Side-chain swaps in a minibinder directed at a maltose/galactoside acetyltransferase domain

The target, a maltose/galactoside acetyltransferase domain-containing protein from the Terrabacteria group, has the sequence: MQIYKTFDTLRRYWRQMRLITIRDGWKKMAFMKRHHYFASVGENCYYQSNLLPAEPFLVSFHDNVAVSAGVRIVTHSALNTVFNHAEGSDRYLCRYGRVEIGSNVYIGADAIINYGVTVGDNCIIAAGAVVTKDVPSGSVVGGVPARIIGTYEESRRKLLAFSEPYLEKGLREPCTVEEMVSCENEYPDNGIQSKENPY

The starting design, a minibinder of 87 residues, has the sequence: HMSYSEFKSFLSGMNDLPDAIWENPGKEEENREKFYDFLREQGYSSFAEALQSAIENLSYHNGEYDASEVDLSGFTDDDLLEFLKEQ

This is the structural model for those sequences.
Amino acid sequence: MQIYKTFDTLRRYWRQMRLITIRDGWKKMAFMKRHHYFASVGENCYYQSNLLPAEPFLVSFHDNVAVSAGVRIVTHSALNTVFNHAEGSDRYLCRYGRVEIGSNVYIGADAIINYGVTVGDNCIIAAGAVVTKDVPSGSVVGGVPARIIGTYEESRRKLLAFSEPYLEKGLREPCTVEEMVSCENEYPDNGIQSKENPY
Amino acid sequence: HMSYSEFKSFLSGMNDLPDAIWENPGKEEENREKFYDFLREQGYSSFAEALQSAIENLSYHNGEYDASEVDLSGFTDDDLLEFLKEQ
């Protein structure tokens, strides 16, 4: 019994130690895919986070998923321990939930995806969002708890409109530091106003 | 404990050198010698000892991990290498 528990814990710790030595999010996901950490991983997936889910075999990624730095994918709840200790009981069970991420999904930095959530195709999870419910295909969600705040298609169109003038000037990735500093996030005709009123 | 930068450098050797053993069966003896040379340079006499230290440093740098949950003193290096080969 204790030998099997030691090996299960060693496996988890070993996998975490391997993950943190890989800087590049493309290589990080390729490594985890090759070693079968997740239930499944499609093509063109990117995983920058150093936070490995506790049960990675409960997590599936379809094609073209980008997981940004600091993203936390939750696969279980230990709330049961509180109820058990409060009552001197062992009848409250740990809950586990599969997490499934569809194709063409961007998960912003520091987002949290709760256990049992399905994210549909063509979705954007804003940075810092806490996703506690399924995300319908085509949605942009943000906030705590996350709510639908837009559509994937509108975000796509906005990014293309932002990109086109720079593409016409010959800018292409990878950008130099100077090009990064010179980029603007707004398109008023005056061009001199590069930020919005935060209120 | 090691600084986080020293820890990551140490882990690179702990990851890459066993990989060389596993991925190159025609050079196993040579790659084992390189691995154990690395371990001795780091101050360890065995993989089990080095791995225990790595787990202690993981716990030091990330409180979600508890080094007391793992005790490798009862395992041979070959047991550990064989187990971790597929992980």
């Amino acid at each position: 019994m204790q030998i099997y528990k030691t090996f299960d814990t060693l496996r988890r710790y070993w996998r975490q130690m391997r993950l943190i030595t890989i800087r590049d999010g493309w290589k990080k996901m390729a490594f985890m895919k090759r070693h079968h950490y997740f239930a499944s991983v499609g093509e063109n997936c990117y995983y920058q986070s150093n936070l490995l889910p506790a049960e990675p075999f409960l997590v599936s990624f379809h094609d073209n998923v980008a997981v940004s730095a600091g993203v936390r994918i939750v696969t279980h709840s230990a709330l049961n321990t509180v109820f058990n200790h409060a009552e001197g009981s062992d009848r409250y069970l740990c809950r586990y939930g599969r997490v499934e991420i569809g194709s063409n999904v961007y998960i912003g930095a520091d987002a949290i995806i709760n256990y049992g959530v399905t994210v549909g195709d063509n979705c954007i999870i804003a940075a810092g969002a806490v996703v506690t419910k399924d995300v319908p295909s085509g949605s942009v969600v943000g906030g705590v708890p996350a709510r639908i705040i837009g559509t994937y298609e509108e975000s796509r169109r906005k990014l293309l409109a932002f990109s086109e003038p720079y593409l016409e000037k010959g800018l292409r990735e990878p950008c130099t530091v100077e090009e990064m500093v010179s980029c603007e996030n707004e398109y008023p005709d005056n061009g001199i106003q590069s930020k919005e009123n935060p209120y | 404990h090691m600084s986080y930068s020293e820890f990551k450098s140490f882990l690179s050797g702990m990851n890459d050198l066993p990989d060389a053993i596993w991925e190159n069966p025609g050079k196993e003896e040579e790659n084992r010698e390189k691995f154990y040379d690395f371990l001795r340079e780091q101050g360890y006499s065995s993989f089990a000892e080095a791995l225990q230290s790595a787990i202690e440093n993981l716990s030091y740098h990330n409180g979600e991990y508890d080094a007391s949950e793992v005790d490798l003193s009862g395992f041979t290096d070959d047991d550990l290498l064989e187990f971790l080969k597929e992980q």

The site centres on a helical stretch of the target from Thr6 to Thr21. It offers nonpolar and aromatic surface at Phe7, Leu10, Tyr13, Trp14, Met17 and Ile20, bordered by arginines at 11, 12, 15 and 18, with Arg72 in a nearby loop. The binder meets it with helices 1, 3 and 4 and adjoining loops. All structures and binding effects here are computational predictions, not experimental measurements. Each mutant is built on, and compared with, the best design so far, called the incumbent.

1. In the presence of Ala54Tyr, predicted binding appears diminished. Binder Ala54, in helix 3, rests against target Met17. Tyrosine keeps that contact, packs on target Tyr13 and hydrogen-bonds to its backbone. However, binder Leu11, Leu58 and Tyr65 each lose an interaction, which suggests that the large ring crowds a region already well fitted.

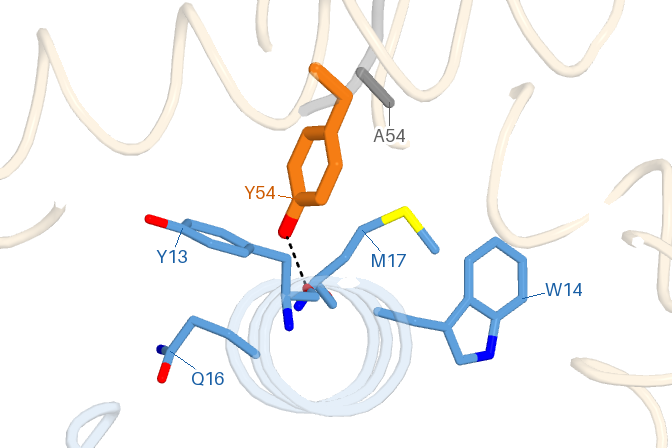
Ala54Tyr beside target Tyr13, Trp14, Gln16 and Met17, with the old side chain gray, the new one orange and target residues blue. Dashes in these pictures mark polar contacts in a single prediction; the text counts only contacts that most of the models share.

2. The predicted interface for Val70Asn is likely worse than the incumbent's. Valine, in a binder loop, packs on target Thr9 and Tyr13, whereas asparagine only grazes them. Binder Tyr65 also leaves target Tyr13, and the salt bridge from binder Glu64 to target Arg72 disappears. A polar amide probably makes a poor substitute for the nonpolar contact anchoring this loop.

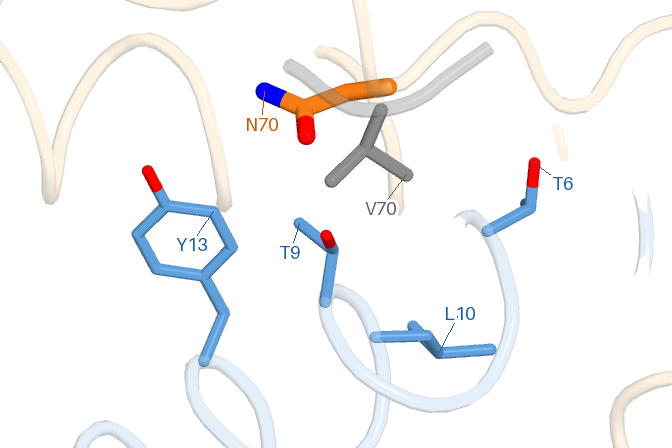
Val70Asn with target Thr6, Thr9, Leu10 and Tyr13.

3. The mutant carrying Phe7Ala and Leu80Ala behaves, in the model, as a severely compromised binder. No reliable bound arrangement emerges. Beforehand, binder Phe7 in helix 1 only brushes target Met17 and Ile20, and binder Leu80 in helix 4 scarcely reaches target Leu10. Such light contacts do not explain the loss. These large side chains may support the binder's own fold, though their separate effects are unknown.

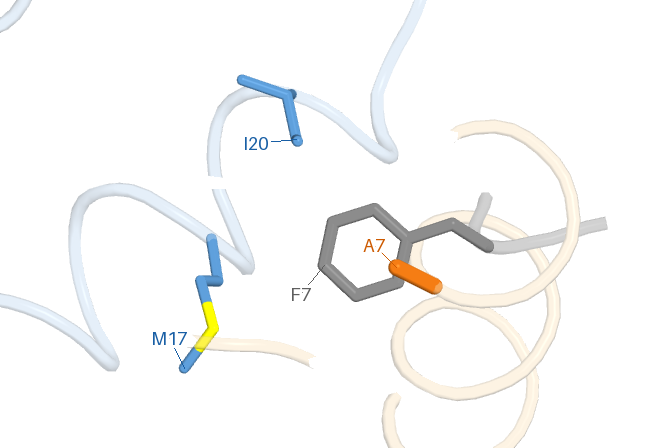
Phe7Ala with target Met17 and Ile20.

4. With Leu51Ala and Tyr65Met together, predicted binding appears weakened. Binder Leu51, in helix 3, covers target Leu10 and Trp14, where alanine holds no lasting contact. Binder Tyr65 lies against target Arg12, Tyr13 and Gln16 and hydrogen-bonds to the last, while methionine retains only Tyr13. Both swaps strip away contact, so either could be responsible.

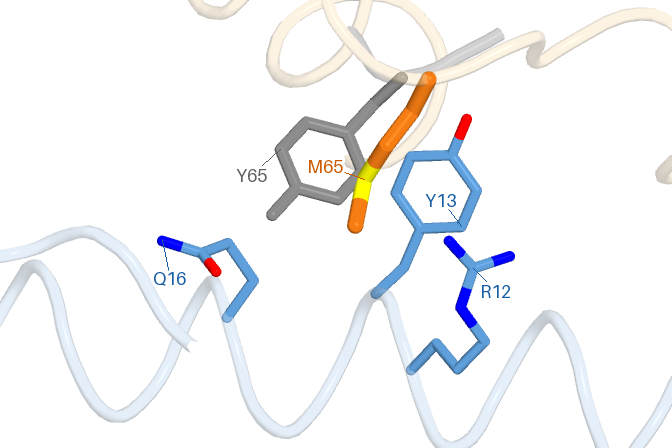
Tyr65Met with target Arg12, Tyr13 and Gln16.

5. For Phe7Ile, the modelled interface is likely inferior to the incumbent's. Isoleucine loses phenylalanine's faint contact with target Met17 and Ile20. Elsewhere, binder Ser59 gains a hydrogen bond to target Tyr13, but binder Leu11, Glu64 and Tyr65 each give up an interaction. Being hydrophobic is evidently not enough here, and the ring may help set how the binder's helices sit together.

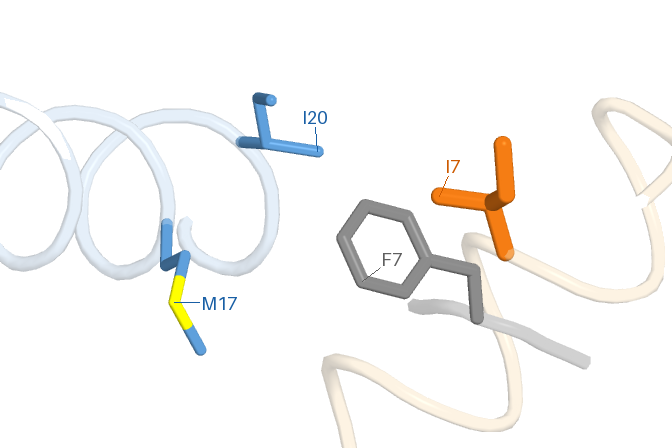
Phe7Ile with target Met17 and Ile20.

6. The mutant combining Phe7Gly and Asp19Glu is predicted to be a much poorer binder. Glycine makes no persistent contact with the target, while glutamate preserves the salt bridge from binder helix 1 to target Arg18. Binder Leu11 and Ala54 lose their packing on target Thr21 and Met17, respectively. Glycine, which removes the ring and tends to destabilize helices, is the likelier cause given the other swaps at position 7, but it is not tested alone.

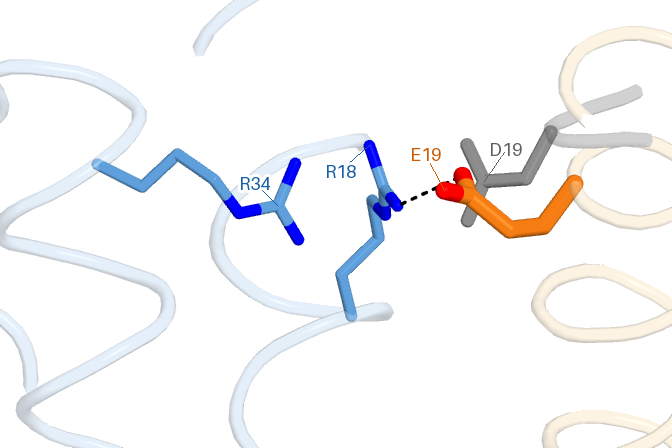
Asp19Glu with target Arg18 and Arg34.

7. In the presence of Phe47Asn, computed binding appears reduced. Binder Phe47, in helix 3, packs on target Trp14, and asparagine fails to hold that contact. Binder Asn15 and Gln87 come to lie against the tryptophan, while binder Leu84 loses target Leu10. These polar side chains seem unable to replace an aromatic partner for the broad indole ring.

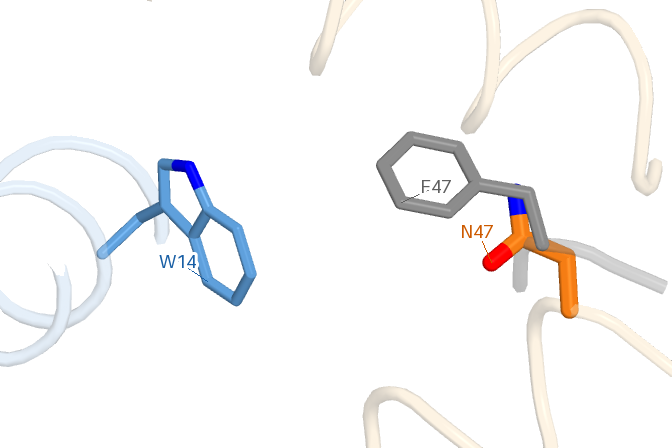
Phe47Asn with target Trp14.

8. The predicted interface for Leu58Arg with Gln87Phe is likely far worse than the incumbent's. The model cannot place this mutant with confidence. Binder Leu58, in helix 3, had packed on target Tyr13 and Met17, and the terminal Gln87 had hydrogen-bonded to target Arg11 and, through a backbone interaction, to Arg15. One swap brings positive charge to a nonpolar patch on an arginine-rich helix, and the other removes a polar side chain. Either is a plausible cause.

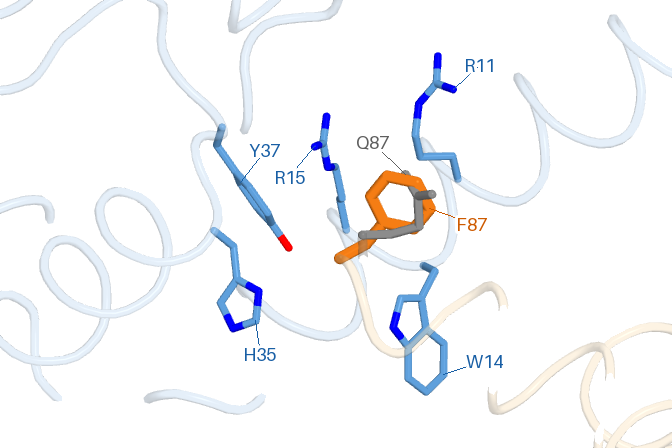
Gln87Phe with target Arg11, Trp14, Arg15, His35 and Tyr37.

9. Mutant Asn62Met behaves as an improved binder in the prediction. Asparagine, in the binder loop after helix 3, has no stable contact with the target, whereas methionine packs on target Gln16. The longer, flexible side chain probably adds buried surface at the rim, outweighing a lost backbone hydrogen bond between binder Gln87 and target Arg15. This mutant becomes the incumbent.

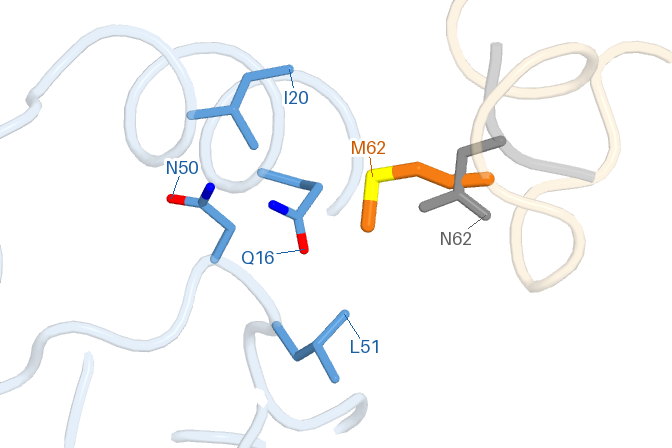
Asn62Met with target Gln16, Ile20, Asn50 and Leu51.

10. With Asn15Met and Asp79Glu added, predicted binding appears enhanced. Binder Asn15, in helix 1, touches target Arg18 and hydrogen-bonds to Thr21. Methionine forgoes that bond but spans target Trp14, Met17, Arg18 and Thr21, and binder Phe7 now packs on target Met17. Binder position 79, in helix 4, makes no sustained target contact in either form. The wider packing of methionine is the likelier source of the gain, although no mutant separates the two swaps. Both join Met62 in the new incumbent.

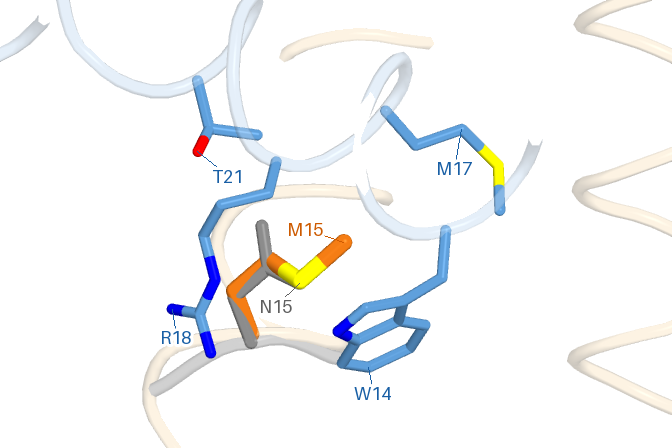
Asn15Met with target Trp14, Met17, Arg18 and Thr21.

11. The interface expected for Met15Phe is likely much worse than the incumbent's. The fit of binder Met15 along target Trp14, Met17, Arg18 and Thr21 gives way to a complex with no trustworthy pose. Since asparagine and methionine can both be accommodated, the difficulty is probably the width and rigidity of the ring.

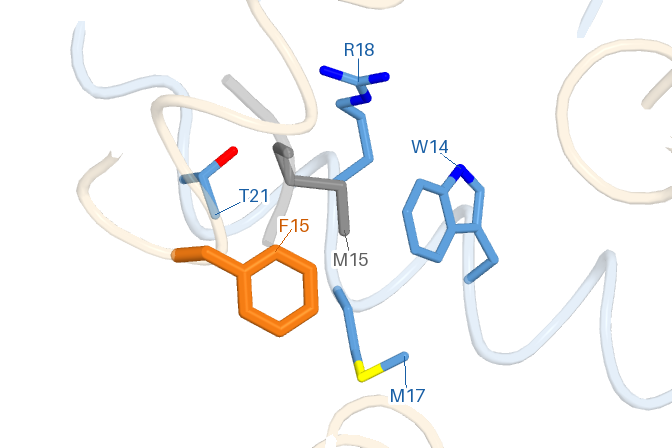
Met15Phe, laid onto the earlier design's pose, with target Trp14, Met17, Arg18 and Thr21.

12. Mutant Leu11Phe is modelled as a compromised binder. Binder Leu11, in helix 1, packs on target Met17, Ile20 and Thr21. Phenylalanine trades Ile20 for target Trp14 and Arg18, and binder Met15 loses target Met17. Although several contacts appear elsewhere, the ring seems to intrude on surface that its neighbour already covers well.

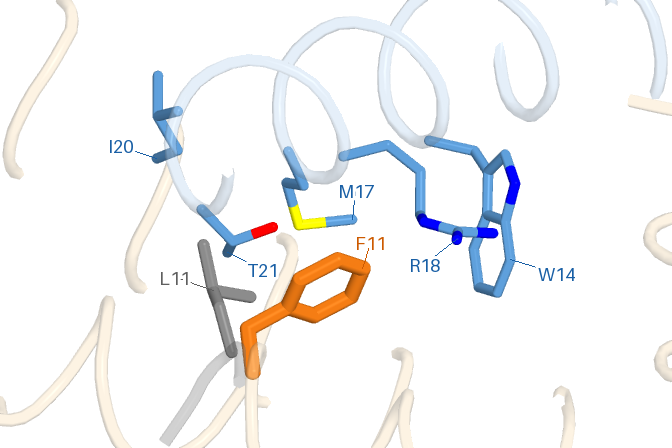
Leu11Phe with target Trp14, Met17, Arg18, Ile20 and Thr21.

13. In the presence of Glu64Leu and Gln87Asn, predicted binding appears diminished. Leucine cannot form the salt bridge from binder Glu64 to target Arg72 and hardly reaches that residue. In the incumbent, binder Gln87 hydrogen-bonds to both target Arg11 and Arg15, but the shorter asparagine bonds only to Arg15 of the pair. Binder Phe7 and Met62 also lose their packing. Each swap removes a polar link to an arginine, and their costs cannot be separated.

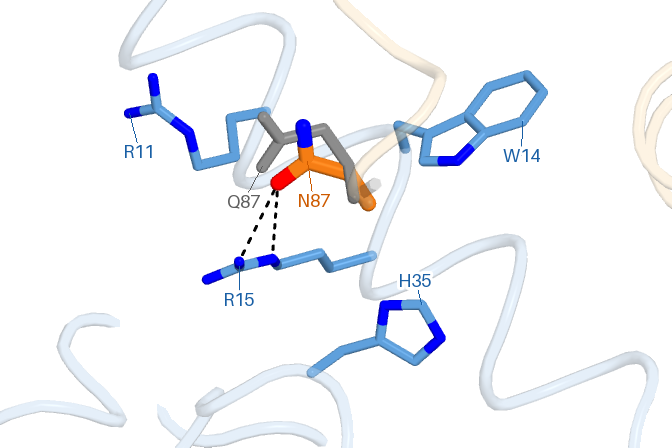
Gln87Asn with target Arg11, Trp14, Arg15 and His35.

14. The predicted interface for Ile55Leu with Glu86Asp is likely about equal to the incumbent's. Leucine, in binder helix 3, keeps isoleucine's contact with target Tyr13 and adds Leu10, while binder Phe75 loses target Thr6. Binder position 86 retains its backbone hydrogen bond with target His35. These conservative swaps appear tolerated together, but neither is carried forward.

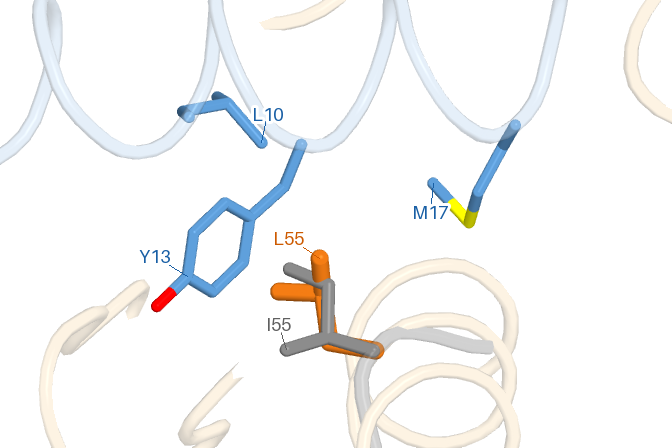
Ile55Leu with target Leu10, Tyr13 and Met17.

15. Mutant Leu51Phe behaves as a weaker binder in the calculation. Phenylalanine keeps the contacts of binder Leu51 with target Leu10 and Trp14 and extends to Met17. Binder Leu84 loses target Leu10, however, while binder Leu72 gains it, suggesting that the ring disturbs the surrounding packing. Leucine seems well sized here, which is also consistent with the earlier double mutant containing alanine.

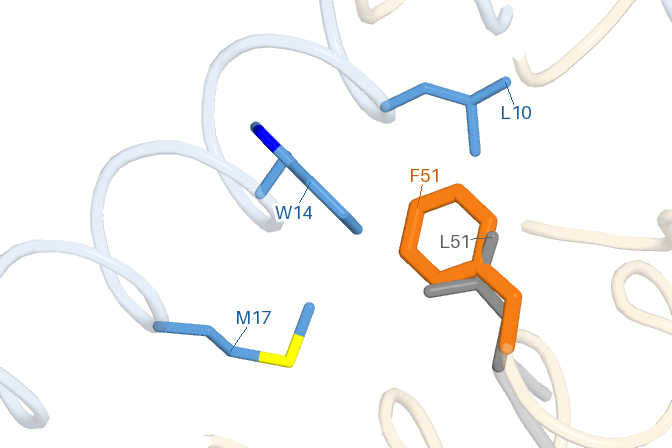
Leu51Phe with target Leu10, Trp14 and Met17.

16. With Glu69Leu, predicted binding appears essentially unaffected. This binder loop residue hydrogen-bonds to target Tyr13 in the starting design, but in the incumbent it merely skims target Thr9 and Tyr13, as does leucine. The position is probably too peripheral for the change to matter much, and glutamate is retained.

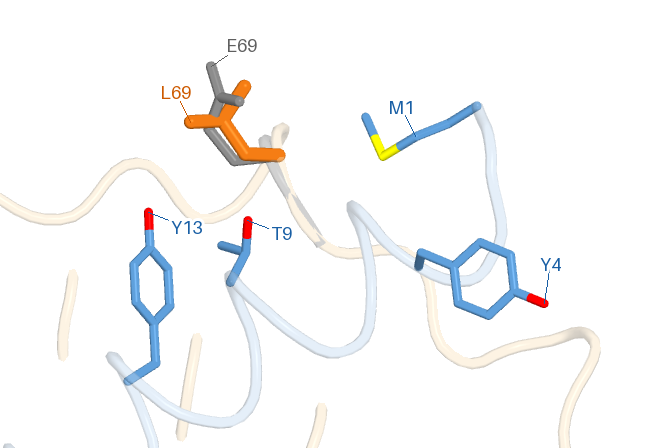
Glu69Leu with target Met1, Tyr4, Thr9 and Tyr13.

The best design overall is mutant 10, carrying Asn15Met, Asn62Met and Asp79Glu. It is predicted to bind far better than the starting design, with a confidently modelled interface.

Its sequence is: HMSYSEFKSFLSGMMDLPDAIWENPGKEEENREKFYDFLREQGYSSFAEALQSAIENLSYHMGEYDASEVDLSGFTDDELLEFLKEQ

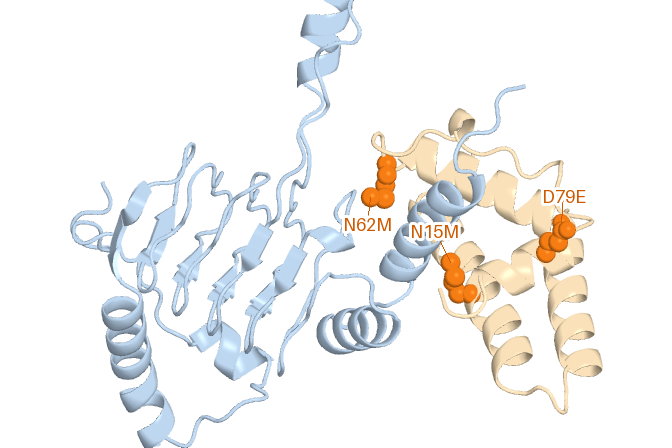
The whole final complex, with the target pale blue, the binder pale orange and side chains that differ from the start as orange spheres.

The predictions favour close nonpolar coverage of target Leu10, Tyr13, Trp14 and Met17. On the binder, this means leucine at 11, 51, 58 and 84, alanine at 54, isoleucine or leucine at 55, valine at 70 and phenylalanine at 47, with Phe75 and Phe83 covering target Phe7. Binder Phe7 is worth keeping despite its modest direct contact. Flexible methionines are favoured at binder position 62, against target Gln16, and at 15, between target Trp14 and Thr21.

Around this core, the favoured design pairs target arginines with acidic or polar binder residues: Asp19 with Arg18, Glu64 with Arg72, and Gln87 with Arg11 and Arg15. Binder Tyr65 supplies both packing and a hydrogen bond to target Gln16, while position 69 is more permissive.

The predictions argue against aromatic rings at binder positions 11, 15, 51 and 54, smaller residues at 7, and asparagine at 47 or 70. Less certainly, because the evidence comes from paired swaps, they discourage positive charge at 58 and loss of the polar links at 64 and 87. On this target, a side chain that touches more residues is not necessarily favoured, particularly when its neighbours lose contacts in exchange.